Engineer: Our nanobody covers a patch of helix, strand and loop on a VRR-NUC domain-containing protein from an uncultured Caudovirales phage. Residues are numbered sequentially along each chain.

Target: MKELTASQITAQAIKILESRFCFVWRQNNLAVRGRTFTGLKGVPDIIGYQKHTGVSVYCEVKTKTDKVSQYQIDFMNKAKTSGCHCLIATDVDGEVTLKEWPNY

Starting nanobody: QVQLVESGGGLVQAGGSLRLSCAASGSIFRLNYMGWYRQAPGKQRELVAAISSLGRTDYADSVKGRFTISRDNAKNTVYLQMNSLKPGDTAVYYCNLYQGWLLRPTSYWGQGTQVTVSS

Analyst: The complexes are computer models, and every outcome is predicted from them, not measured.

Engineer: How would you classify S52R/L103D for affinity?

Analyst: Predicted to be strongly affinity-reducing. In the starting binder, CDR2's Ser52 touches the target's His52, and CDR3's Leu103 rests against its Leu87, Leu98, Lys99 and Glu100. The variant cannot be placed reliably. Arginine may crowd the first site, or aspartate may suit the partly oily second one poorly.

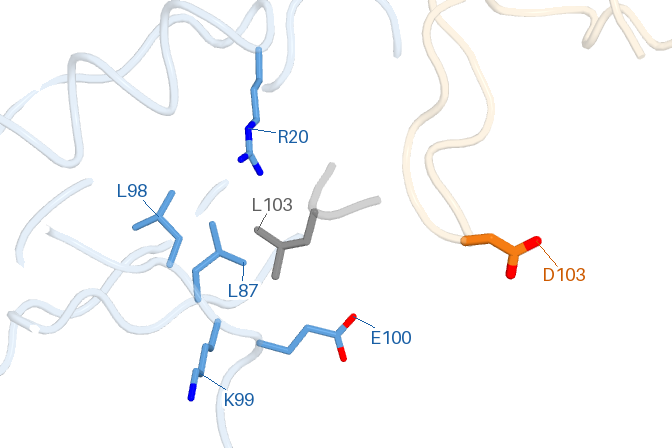
L103D laid onto the earlier pose near target Leu87, Leu98, Lys99 and Glu100, with the old side chain gray, the new one orange and target residues blue. In every panel, a dashed line is a polar contact in that particular model; a bond that most other predictions lack is treated as absent in the text.

Engineer: Summarise the consequence of L103W.

Analyst: Reduced binding is predicted. Tryptophan keeps the target's Leu87 and Glu100 and reaches His85, but loses Leu98 and Lys99. The binder's Trp101 also loses its hydrogen bond to target Glu100. These losses may outweigh new contacts from the binder's Tyr98 and Leu102.

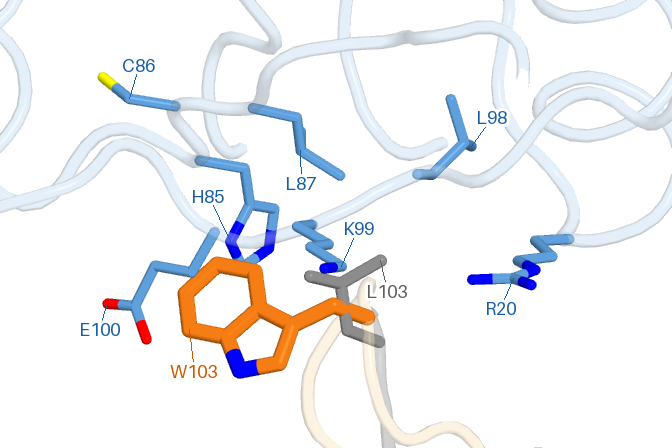
L103W near target His85, Leu87, Leu98, Lys99 and Glu100.

Engineer: Does R56Y/L102S bind more tightly than the best design so far?

Analyst: No, modelled binding is weaker. CDR2's Arg56 hydrogen-bonds to the target's Tyr49 and lies against Lys51. CDR3's Leu102 nestles among target Leu17, Cys22 and His85. The variant's placement is uncertain. Small, polar serine could leave that site underfilled, though tyrosine may share the blame.

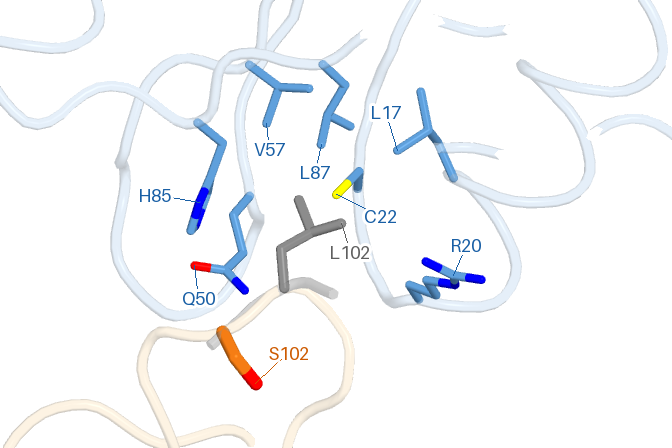
L102S near target Leu17, Cys22, Val57, His85 and Leu87.

Engineer: What is the expected outcome of Y98L?

Analyst: Probably greatly diminished binding. Tyr98, in CDR3, lies against the target's Arg20, Phe21 and His52, and with leucine no dependable binding arrangement emerges. Its short, branched shape may fit poorly there.

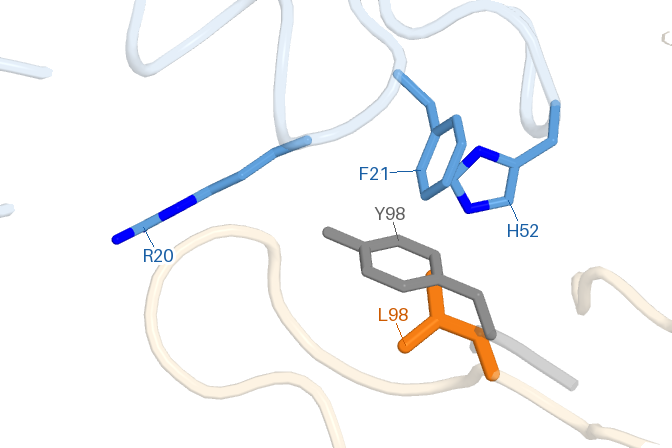
Y98L near target Arg20, Phe21 and His52.

Engineer: How does Y98F classify?

Analyst: Affinity-reducing in the model. Phenylalanine keeps all three of tyrosine's partners, but the hydrogen bond from binder Trp101 to target Glu100 disappears. The local contacts don't explain why the hydroxyl matters.

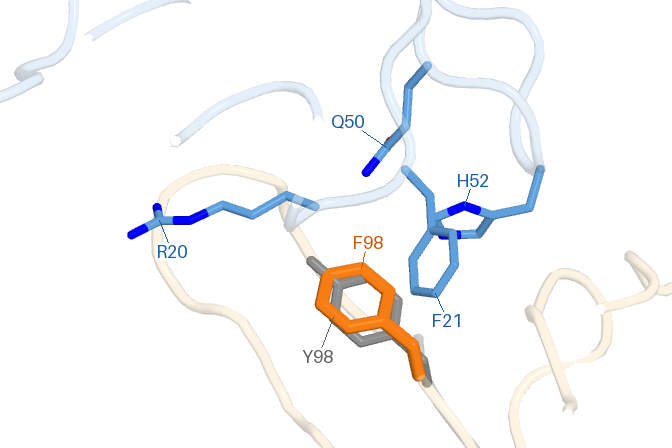
Y98F near target Arg20, Phe21, Gln50 and His52.

Engineer: And the consequence of L31I?

Analyst: Sharply reduced predicted binding. Leu31, in CDR1, touches only the target's Thr53, yet the isoleucine variant has no trustworthy placement. Branching nearer the backbone might disturb the loop, but that contact hardly explains so large a drop.

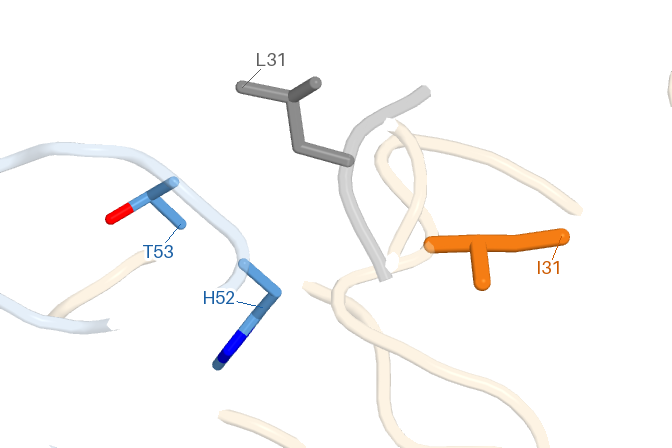
L31I laid onto the earlier pose near target His52 and Thr53.

Engineer: Does R56H/L103W bind more tightly?

Analyst: Yes, it is predicted to, and both replacements carry forward. His56 gives up arginine's hydrogen bond but touches the target's Lys51 and His52, while Trp103 meets its Leu87, Lys99 and Glu100. Binder Ala50 gains target Phe21, Leu102 adds target Val57 and Leu87, and Leu31 leaves target Thr53. Since L103W alone fares worse, histidine makes the difference in this pairing, perhaps by removing a positive charge beside Lys51.

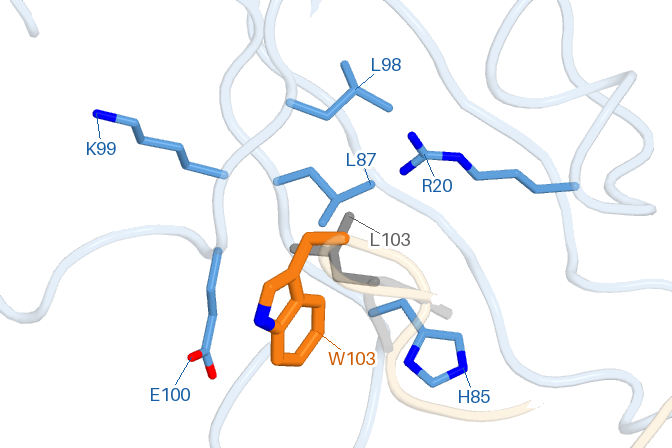
L103W near target Leu87, Leu98, Lys99 and Glu100.

Engineer: From that design, what should we expect of L102Y?

Analyst: Probably much weaker binding. Leu102 contacts the target's Leu17, Arg20, Cys22, Val57, His85 and Leu87, and its backbone hydrogen-bonds to Arg20. Tyrosine retains only His85, the binder shifts, and its Trp103 loses target Leu87 and Lys99. The ring seems too large for this pocket.

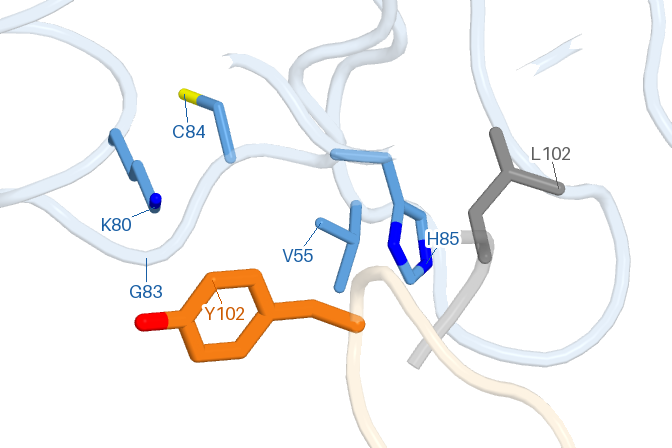
L102Y, with the old binder laid onto the new pose, near target Val55, Lys80, Gly83, Cys84 and His85.

Engineer: How would you classify W101Y?

Analyst: Affinity-enhancing by prediction, so it joins the best design so far. By now this CDR3 position has no persistent target contact with either ring. Binder Ser52 gains a hydrogen bond to target His52, so the benefit may be indirect.

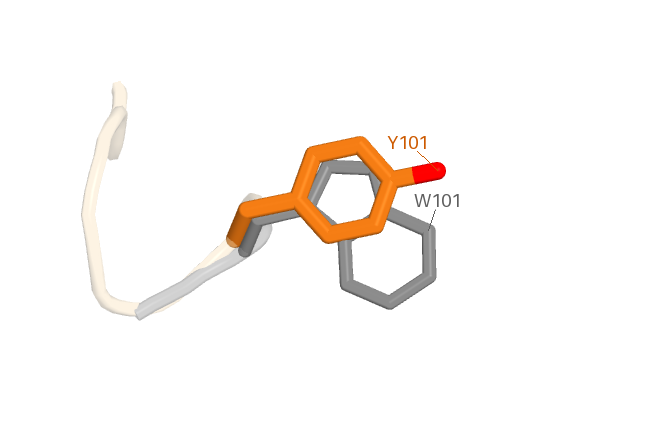
W101Y, with no target residue close enough to draw.

Engineer: Summarise the effect of N32K/H56L.

Analyst: Heavily reduced binding is expected. CDR1's residue 32 only grazes the target's His52, before and after. Leu56 loses histidine's hold on target Lys51 and His52, and binder Ser52 loses its hydrogen bond, despite some new contacts elsewhere. This polar loop may prefer histidine, though the added lysine could also hurt.

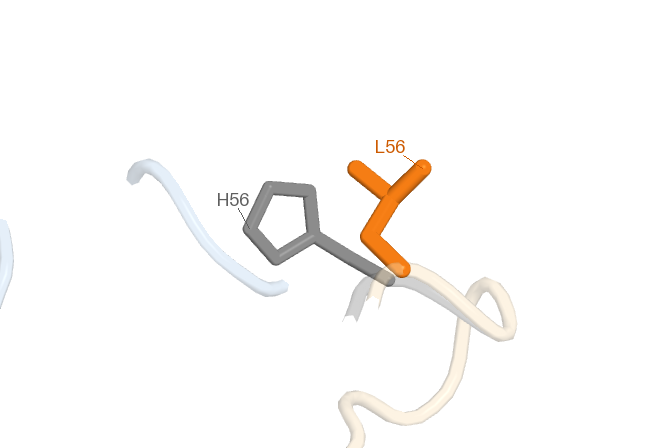
H56L, with the old binder laid onto the new pose and no target residue close enough to draw.

Engineer: Is S52L/D58L a tighter binder?

Analyst: No, computed binding is far weaker. Leu52 still touches the target's His52 but cannot make serine's hydrogen bond. Leu58, also in CDR2, trades aspartate's salt bridge with target Lys51 for contact with Phe21, and binder His56 loses Lys51 too. The extra oily surface apparently cannot replace those polar links.

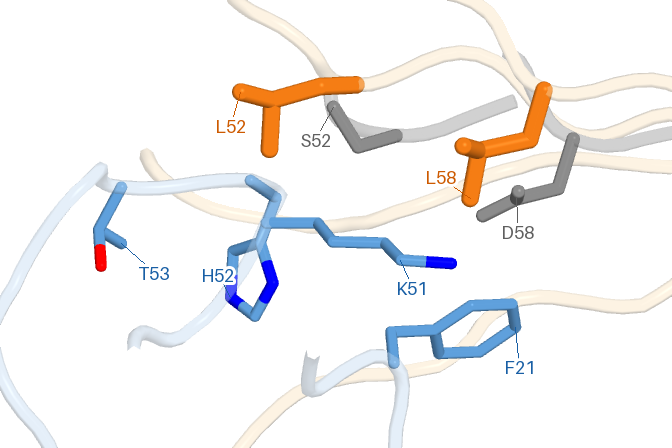
D58L and S52L near target Phe21, Lys51, His52 and Thr53.

Engineer: What is expected from D58E/Y98M?

Analyst: Probably improved binding, and both carry forward. The longer Glu58 keeps the salt bridge while lying against the target's Lys51 and Phe21. Flexible Met98 preserves contact with target Arg20 and Phe21. The binder's framework Leu47 also reaches Phe21, and its Trp103 backbone hydrogen-bonds to Arg20. Neither replacement can be credited separately.

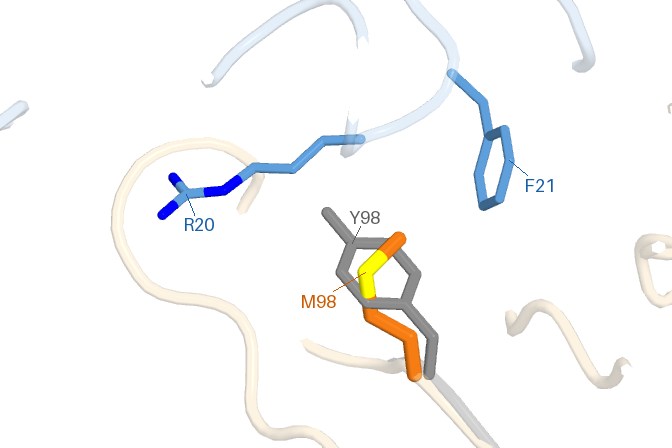
Y98M near target Arg20 and Phe21.

Engineer: Where would you class A50L/E58L?

Analyst: As strongly affinity-reducing in the prediction. CDR2's residue 50 still meets the target's Phe21, and Leu58 touches its Ser19 and Phe21, but the salt bridge is gone. Other binder residues gather around Phe21, while Leu47 leaves it and Ser52 loses target His52. Both variants with Leu58 fare badly, which suggests the charge matters, though each has a second replacement.

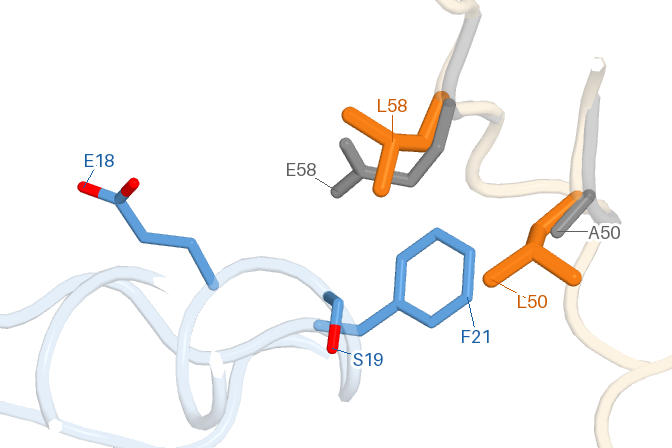
E58L and A50L, with the old binder laid onto the new pose, near target Glu18, Ser19 and Phe21.

Engineer: What is the consequence of P105D?

Analyst: Greatly reduced binding in the model. Pro105, in CDR3, rests against the target's Arg20. Aspartate could in principle pair with that arginine, but the variant cannot be positioned with confidence. Proline's rigid ring may be holding the loop in shape.

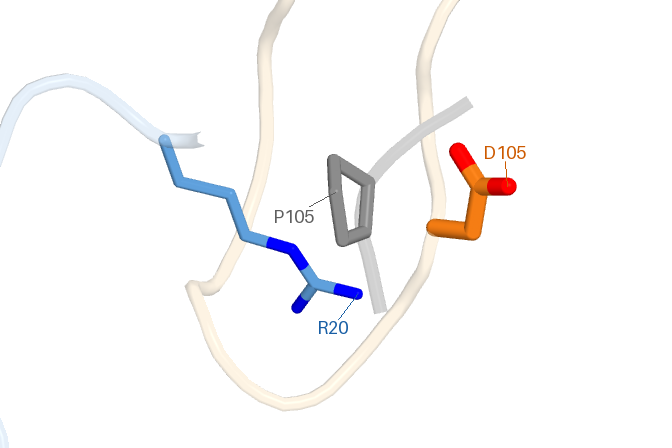
P105D near target Arg20.

Engineer: Does Y33R/R104V tighten binding?

Analyst: No, it is predicted to be much weaker. CDR1's Tyr33 lies against the target's Phe21 and His52, whereas CDR3's Arg104 only brushes its Arg20. The resulting complex is too uncertain to read. Losing the aromatic ring is a plausible cause, but valine's effect cannot be separated.

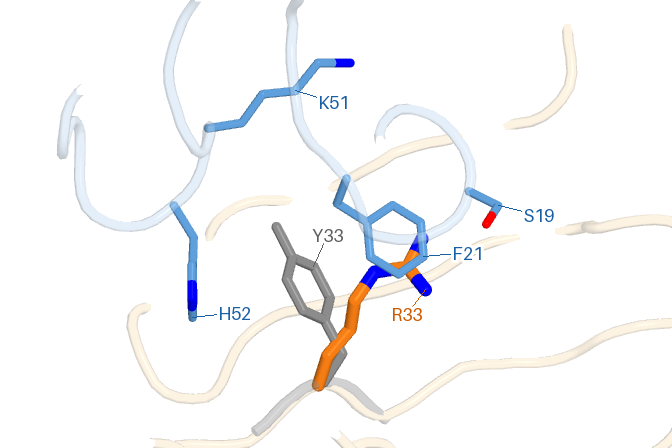
Y33R laid onto the earlier pose near target Ser19, Phe21, Lys51 and His52.

Engineer: What outcome is expected for W103D?

Analyst: Probably diminished binding. Aspartate keeps the backbone hydrogen bond to the target's Arg20 and contact with its Leu87, Leu98, Lys99 and Glu100, even adding a hydrogen bond to Glu100's backbone. A small acid beside two leucines and a glutamate is presumably less comfortable than a broad hydrophobic ring.

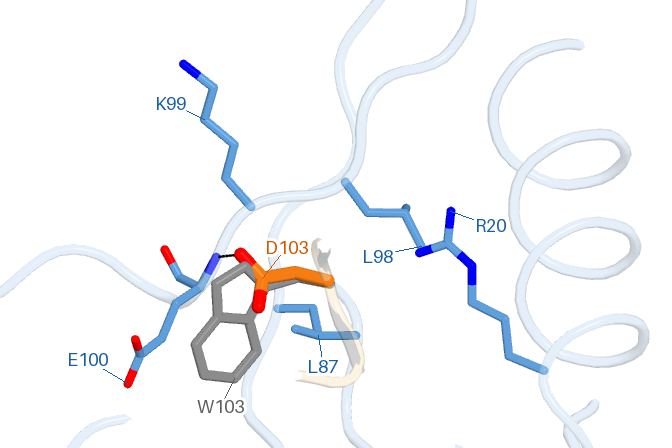
W103D near target Arg20, Leu87, Leu98, Lys99 and Glu100.

Engineer: Which design is best overall?

Analyst: R56H/D58E/Y98M/W101Y/L103W, which has a confidently modelled interface and is predicted to bind far better than the start.

Final nanobody: QVQLVESGGGLVQAGGSLRLSCAASGSIFRLNYMGWYRQAPGKQRELVAAISSLGHTEYADSVKGRFTISRDNAKNTVYLQMNSLKPGDTAVYYCNLMQGYLWRPTSYWGQGTQVTVSS

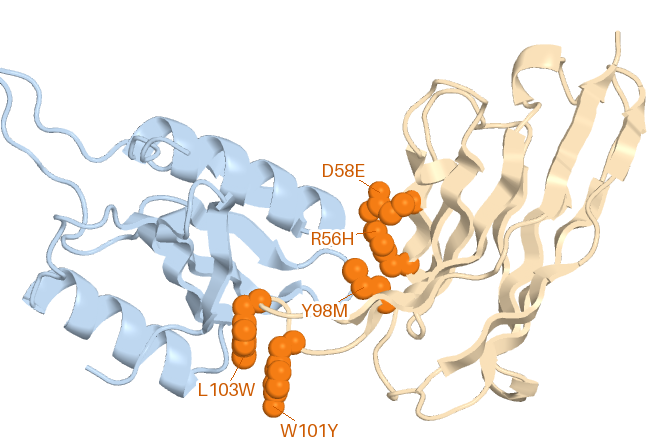
The final complex, with the target pale blue, the binder pale orange and side chains that differ from the start as orange spheres.

Engineer: So what does this target want from a binder?

Analyst: In CDR3, the predictions favor Leu102 in the pocket around the target's Leu17, Cys22 and Val57, and a hydrophobic residue at 103 against its Leu87 and Leu98. Tryptophan serves there when paired with His56. The backbone at 102 and 103 hydrogen-bonds to target Arg20, with binder Pro105 alongside, and tyrosine is preferred to tryptophan at 101.

The target's Phe21 is surrounded by the binder's Tyr33, Leu47, Ala50, Glu58 and Met98, the methionine being tested only together with Glu58. For the target's Lys51 and His52, the predictions favor polar partners: an acid at 58, histidine at 56 and a small hydrogen-bonding serine at 52.

They disfavor tyrosine at 102, aspartate at 103 or 105, and leucine in place of those polar CDR2 residues, although the leucines appear only in paired replacements. Even conservative changes such as L31I and Y98F carry a predicted cost.